The target is a 2'-phosphotransferase from Kickxellaceae.

Target sequence: MSHTPAAAQQRPPPRRRQDDSPEVKLSKFLSYVLRHGAAKEGMVLRDDGSILLSTLMKHKKLQSTAFEQVKHVVDTNEKKRFVLFREADEAGTQSWYIRATQGHSVQIKEPPLVLLTAESIPSEVIHGTTKEKLPLIREKGLSRMARTHIHFASGLYGNKGVVSGMRASANAFIYIDTEKAMRDGIEFYISENNVILSKGLGNSGVIPSKYFAKVIAKY

Starting minibinder: MPTIDELFDQVEAAHREMIERLRRLQAAGHHDVDPEAYRLYQRAERLFEEIKARVLANGGGFEDWALYFDAEDILDEMAAGYNRYLLGEPVPPV

Backbone model:
Amino acid sequence: MSHTPAAAQQRPPPRRRQDDSPEVKLSKFLSYVLRHGAAKEGMVLRDDGSILLSTLMKHKKLQSTAFEQVKHVVDTNEKKRFVLFREADEAGTQSWYIRATQGHSVQIKEPPLVLLTAESIPSEVIHGTTKEKLPLIREKGLSRMARTHIHFASGLYGNKGVVSGMRASANAFIYIDTEKAMRDGIEFYISENNVILSKGLGNSGVIPSKYFAKVIAKY
Amino acid sequence: MPTIDELFDQVEAAHREMIERLRRLQAAGHHDVDPEAYRLYQRAERLFEEIKARVLANGGGFEDWALYFDAEDILDEMAAGYNRYLLGEPVPPV
Repeated sequence: MSHTPAAAQQRPPPRRRQDDSPEVKLSKFLSYVLRHGAAKEGMVLRDDGSILLSTLMKHKKLQSTAFEQVKHVVDTNEKKRFVLFREADEAGTQSWYIRATQGHSVQIKEPPLVLLTAESIPSEVIHGTTKEKLPLIREKGLSRMARTHIHFASGLYGNKGVVSGMRASANAFIYIDTEKAMRDGIEFYISENNVILSKGLGNSGVIPSKYFAKVIAKY
Repeated sequence: MPTIDELFDQVEAAHREMIERLRRLQAAGHHDVDPEAYRLYQRAERLFEEIKARVLANGGGFEDWALYFDAEDILDEMAAGYNRYLLGEPVPPV
């Protein structure tokens, strides 16, 4: 729904679930029961968070809902919110069960990128690559290639050991002279999981080699 | 104390304000960090956490949790819009 400034004083009422498609309403109700509301709705989830589907479908909000509608929502959900599965009872009778894939709120998949400043830039901004690529990189600069940005790590080692943004196969490490790069207008961004990104000089997708502080190759 | 509905209205307002601002900056040729747009995202984030807390405190029913799920989606859209702006990609209208 788009809204113009001239119409700001005549804002429509806040959106409610009444505008949701039947499939969206079903998905939201399943999420509610399986993640938060089972006890309030008089249902008991098993230790793994699942419930017998026939028990769930006795709920008054689902009395006109067919199994096929539930299966469709589970199968087509882009965020993979649900697992629908069969399980045998003591007599060997197969019954359908459903659970949420997680009991927690969905986290933001791609948190906002934050521009780094002279005060916030990590002391080390490192690109991992292979020794075979170094001659070309020295000649042509460090390139984003087919990616949207050049990726860097904030150090070779950190808490818990893993450095985001660096391939395990890296055996050459390019340290960026960030003070010089930033002075010349190269911008660096950081993600919430500490991957550092740049569009290069003038958004060219390239950081020329004059901005390399040092290059270390493992033997 | 604002109701859950009123908190959700504030999330929607922050979303519209942020996207409108980013689109204006983009039309003017900007792609640099914008602290005000980021502040709008952070405000929506705080409002979202308050919605969750209020839904839990009220023993929230389906209607309240449905608003929570909608607010979750708005935060995802706000983060995506901010990142598209910084990357020079078109920012869709709300």

Every structure and binding effect described here is computed rather than measured.

## Candidate 1: D5→E and E12→Q

Binder D5 forms a salt bridge with target R16, while binder E12 grazes target P14 and R15. What follows from D5→E with E12→Q?

Predicted binding is about the same, so the start remains the running best. E5 keeps the bridge, probably because either acid can reach the arginine, and Q12 rests against target P14.

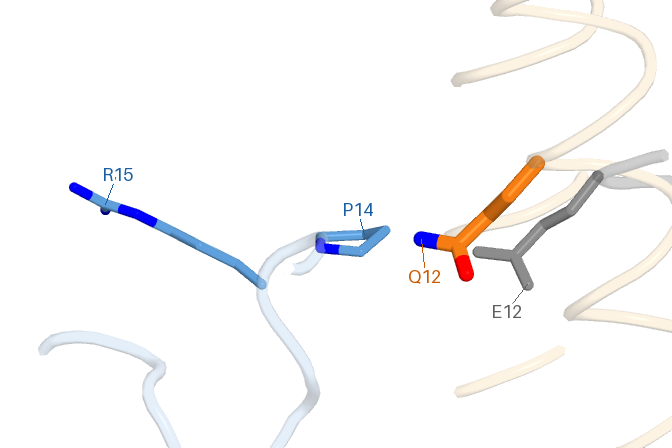
E12→Q beside target P14 and R15, with the old side chain gray, the new one orange and target residues blue. In every panel, a dashed line is a polar contact in that particular model; a bond that most other predictions lack is treated as absent in the text.

## Candidate 2: L87→A

Binder L87, in helix 3, lies against target H149 and K199, and its backbone hydrogen-bonds to the latter. What does L87→A do?

It is predicted to be harmless, but is not kept. The binder shifts, bringing A87 to target Y157, and new contacts elsewhere may offset the smaller side chain.

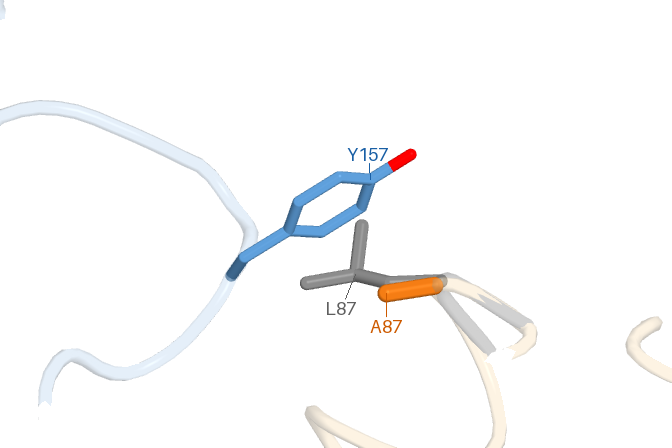
L87→A near target Y157, with the old binder overlaid on the new pose.

## Candidate 3: F62→P and D73→G

In helix 3, binder F62 touches target R17, K28, F29, Y32 and K61, and binder D73 pairs with target K79. How do F62→P and D73→G fare?

They are predicted to impair binding and are dropped. The binder cannot be placed reliably, so its new contacts are unknown. Both edits remove contacting side chains, and proline and glycine may also unsettle the helix.

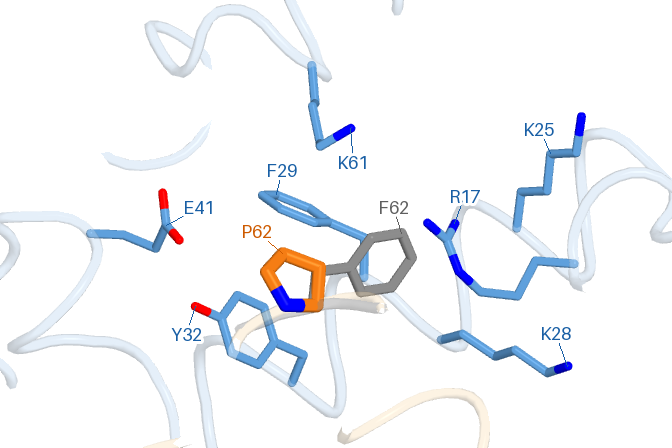
F62→P overlaid on the earlier pose, among target residues including K28, F29 and Y32.

## Candidate 4: Y82→T

Farther along helix 3, binder Y82 leans on target P112. What happens with Y82→T?

Predicted binding is stronger, and this becomes the running best. T82 has no lasting target contact, but the binder shifts and its D76 settles against target K79. Removing the bulky ring may permit a better fit.

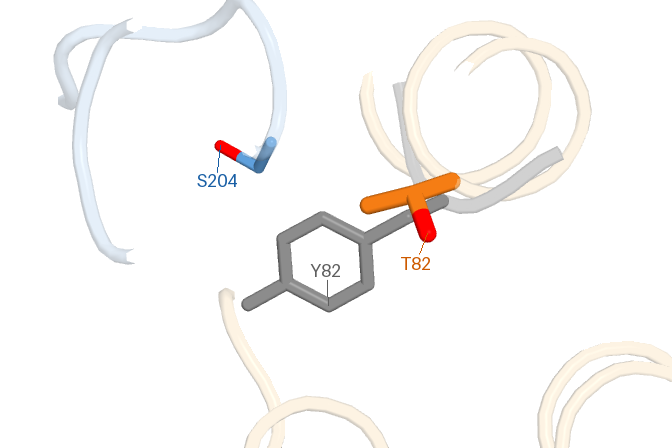
Y82→T near target S204, with the old binder overlaid on the new pose.

## Candidate 5: F8→L and E89→L

Binder F8, in helix 1, only brushes target R16, and binder loop residue E89 has no consistent partner. Do F8→L and E89→L matter?

Together they are predicted to improve binding greatly, and both are carried forward. L8 makes no stable contact, while L89 meets target Y157. A nonpolar side chain plausibly suits that ring better than an acid does, though neither edit is tested alone.

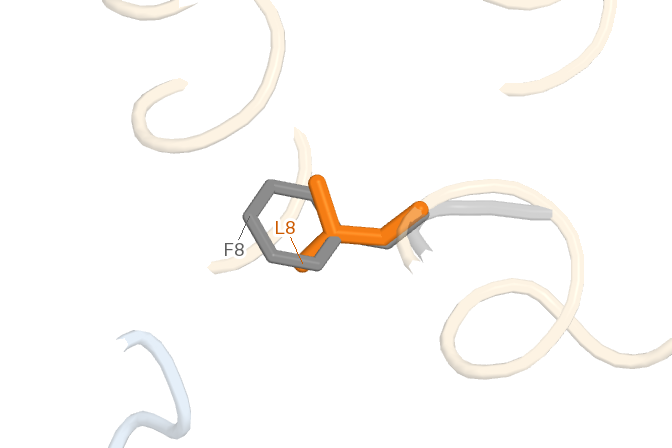
F8→L, with the old binder overlaid on the new pose and no target residue near enough to draw.

## Candidate 6: G59→E and D73→W

The backbone of binder loop residue G59 hydrogen-bonds to target K40, and binder D73 now bridges target K79 and R81. What comes of G59→E with D73→W?

The pair is strongly disfavored by the calculation, and the running best stands. E59 retains the backbone bond, but W73 finds no firm contact and the binder moves. Losing an acid between two basic residues is a likely cause, although G59→E may contribute.

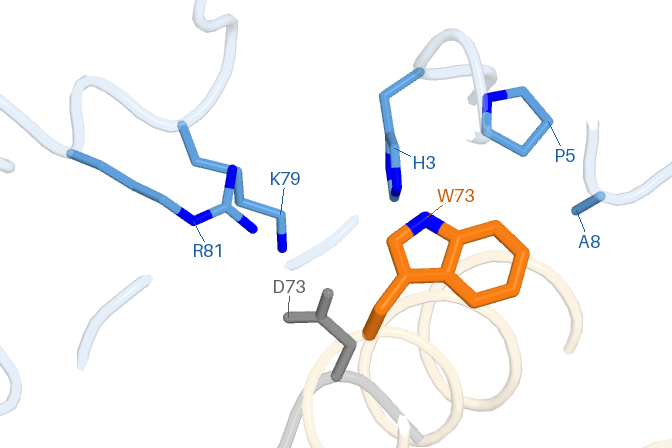
D73→W with target H3, P5, A8, K79 and R81.

## Candidate 7: D32→K and F69→D

Binder loop residue D32 touches target Y219, while binder F69, in helix 3, spreads across target K28, S31, Y32, R35 and H36. How does the complex respond to D32→K and F69→D?

The edits are predicted to stabilize it, and both join the running best. K32 lies against target K218, and D69 makes a salt bridge with target R35 and a hydrogen bond with target H36. Binder E72 and D76 lose salt bridges, and binder E77 replaces D73 as a partner of target K79. An acid seems to suit this basic, polar patch, but the credit cannot be divided between the edits.

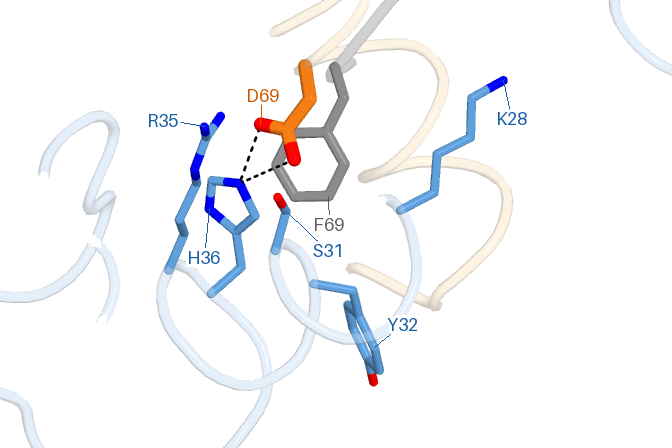
F69→D among target K28, S31, Y32, R35 and H36.

## Candidate 8: V33→S and N83→Q

Binder V33, in a loop, touches target N171 and shares a backbone hydrogen bond with target K218. Binder N83, in helix 3, touches target M166 and bonds to its backbone. What do V33→S and N83→Q change?

Predicted binding hardly moves, and neither is kept. S33 adds a hydrogen bond to target N171, while Q83 stays against target M166 without its bond. The gain and loss may cancel.

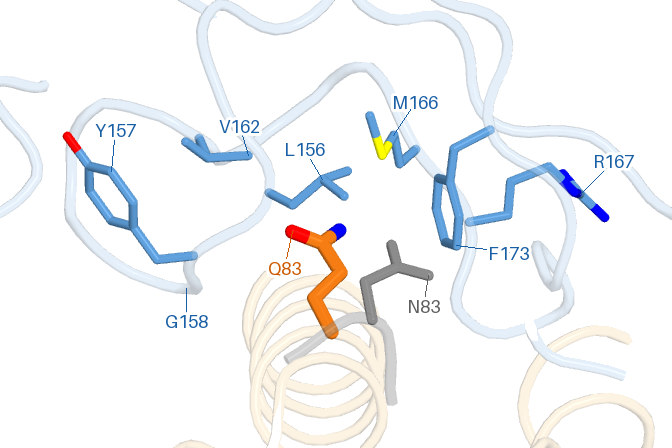
N83→Q with target residues including M166, R167 and F173.

## Candidate 9: L87→I

Binder L87 now nestles against target L156 and F173. Does L87→I make a difference?

It is predicted to be harmful, so leucine stays. I87 contacts target Y157 instead, and neighboring binder L86 loses target F173 and its backbone bond to target K218. Isoleucine branches closer to the backbone, which may fit this patch poorly.

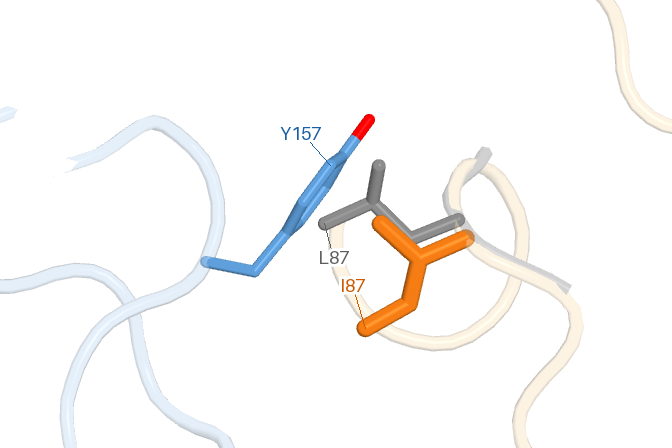
L87→I near target Y157, with the old binder overlaid on the new pose.

## Candidate 10: D5→A and E45→D

Binder D5 now pairs with target R17, and binder E45, in helix 2, with target R167. Where do D5→A and E45→D lead?

Predicted binding is weaker, leaving the running best unchanged. D45 keeps its bridge and touches target S169, but A5 loses contact and the binder shifts. Either the missing charge or the shorter reach could be responsible.

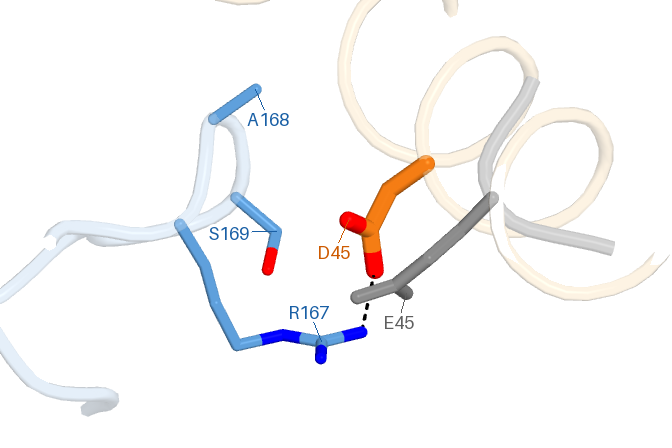
E45→D beside target R167, A168 and S169.

## Candidate 11: E12→R and Y41→H

Binder E12 now forms a salt bridge with target R16, and binder Y41, in helix 2, covers target A168. What is the effect of E12→R with Y41→H?

They are predicted to destabilize the complex and are set aside. R12 gives up the bridge and only skims target R15, while H41 still meets target A168. Both the reversed charge and the smaller ring are possible causes.

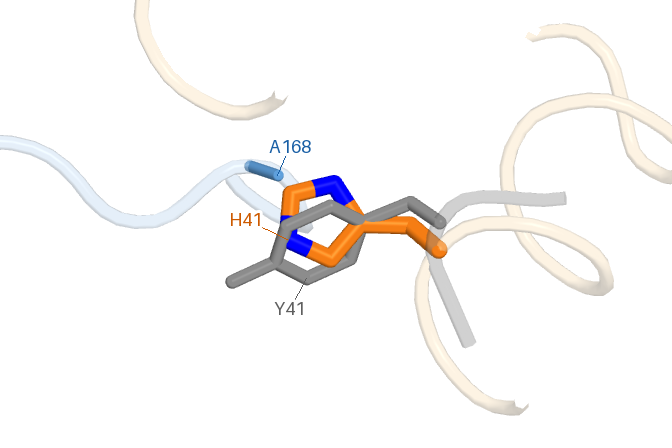
Y41→H beside target A168.

## Candidate 12: E12→K and E72→R

Binder E12 bridges to target R16, while binder E72, in helix 3, lightly touches target R35 and G103. What if E12→K and E72→R reverse both charges?

The calculation shows no clear preference, so the running best stays. K12 sits near the like charge of target R16, and R72 has no regular partner. The contacts do not explain this tolerance, which suggests that the E12 bridge is dispensable and casts some suspicion on Y41→H in candidate 11.

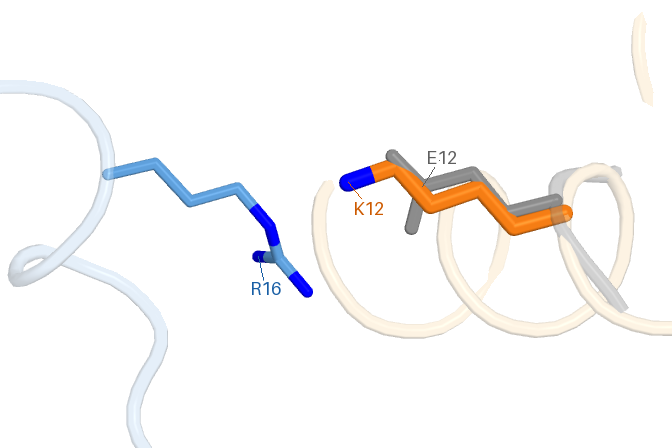
E12→K beside target R16.

## Candidate 13: D69→F and L87→A

Binder D69 engages target R35 and H36, and binder L87 meets target L156 and F173. How do D69→F and L87→A compare?

The combination is predicted to impair binding and is not kept. F69 regains its broad contact at the expense of the aspartate's polar bonds, and A87 no longer holds the target. Either loss may matter, since the harmless L87→A of candidate 2 had different surroundings.

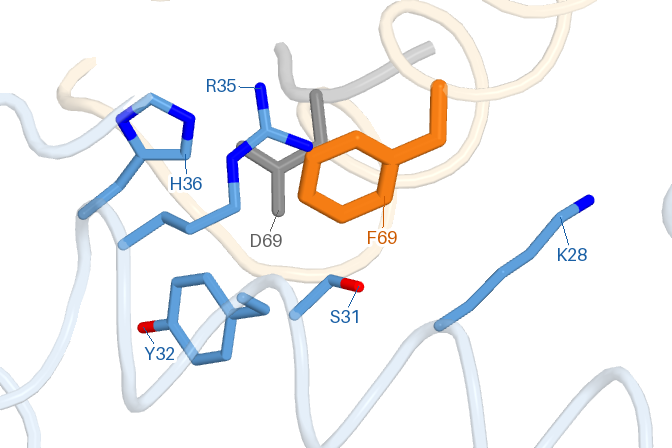
D69→F among target K28, S31, Y32, R35 and H36.

## Candidate 14: E77→A

Binder E77, in helix 3, forms a salt bridge with target K79. What does E77→A do by itself?

Predicted binding weakens, so glutamate is retained. A77 has no persistent contact, and binder V33 slips off target N171. As this edit comes alone, the lost charge pair is the likeliest reason.

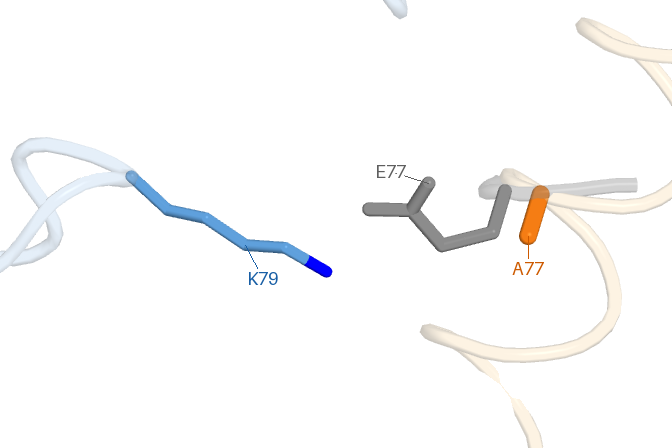
E77→A beside target K79.

## Candidate 15: G61→W and N83→V

Binder loop residue G61 just reaches target Y32 and K40, and binder N83 bonds to the backbone of target M166. How do G61→W and N83→V turn out?

They are predicted to be harmless, with no gain to carry forward. W61 rests on target K40, and V83 on target M166 and F173. Added nonpolar contact may make up for the missing hydrogen bond.

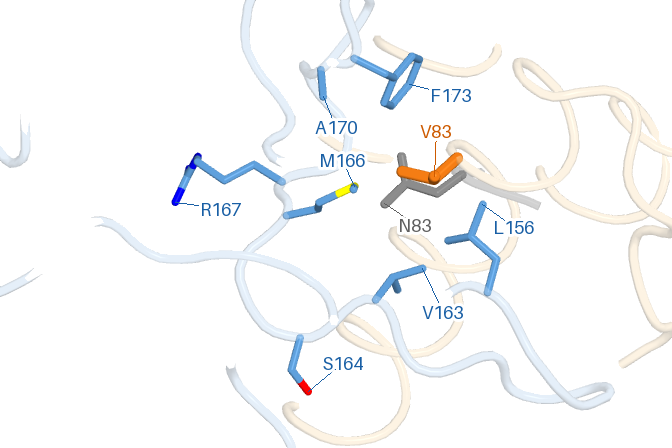
N83→V with target residues including L156, M166 and F173.

## Candidate 16: D5→K and Y38→A

Binder D5 pairs with target R17, and binder Y38, in helix 2, lies against target S169. What results from D5→K with Y38→A?

The calculation disfavors the pair, and the running best holds. Neither new residue keeps a target contact, and binder E12 loses its bridge to target R16. Charge repulsion, the missing ring or both may be the cause.

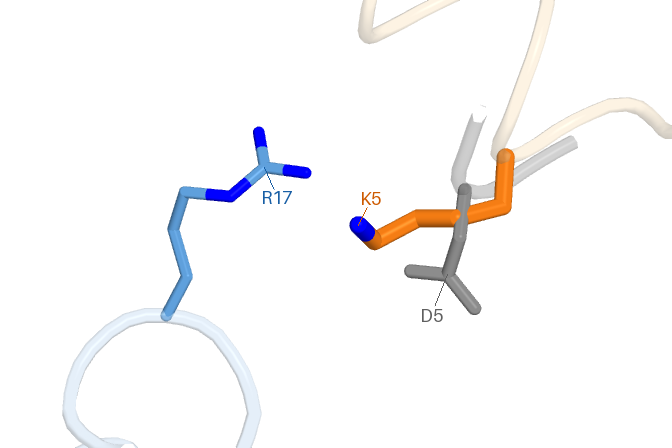
D5→K beside target R17.

## What the predictions favor

The overall best is candidate 7, carrying F8→L, D32→K, F69→D, Y82→T and E89→L. Its interface is modelled with confidence, and its predicted binding is far stronger than that of the start.

Final sequence: MPTIDELLDQVEAAHREMIERLRRLQAAGHHKVDPEAYRLYQRAERLFEEIKARVLANGGGFEDWALYDDAEDILDEMAAGTNRYLLGLPVPPV

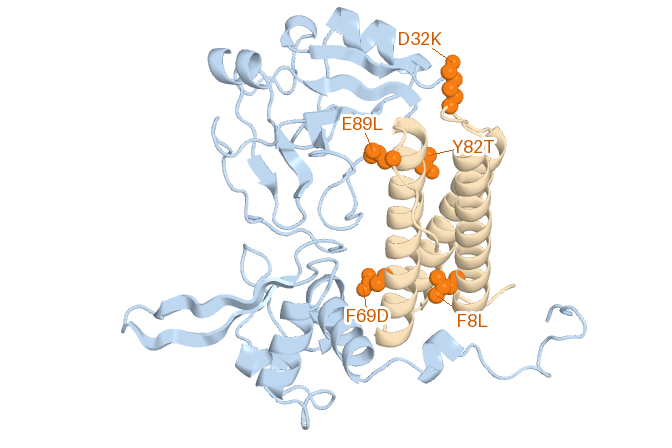
The final complex, with the target pale blue, the binder pale orange and side chains that differ from the start as orange spheres.

The predictions favor acids facing the target's basic residues. Binder D5, E45, D69, D73 and E77 pair with target R17, R167, R35, R81 and K79, respectively, with E77 the only one tested alone. Binder D9 and D70 add bridges to target R16.

They also favor well-fitted nonpolar contacts. The binder's aromatic F62 and W65 meet target Y32, its Y38 and Y41 cover target S169 and A168, and its L86, L87 and L89 gather around target L156 and F173. Threonine is preferred over tyrosine at binder position 82, while positions 33, 61, 72 and 83 appear tolerant.

In the binder, the predictions argue against isoleucine at 87 and alanine at 77. Less directly, because those edits came in pairs, they also argue against removing the acids at 5, 69 and 73 or replacing the rings at 38, 41 and 62.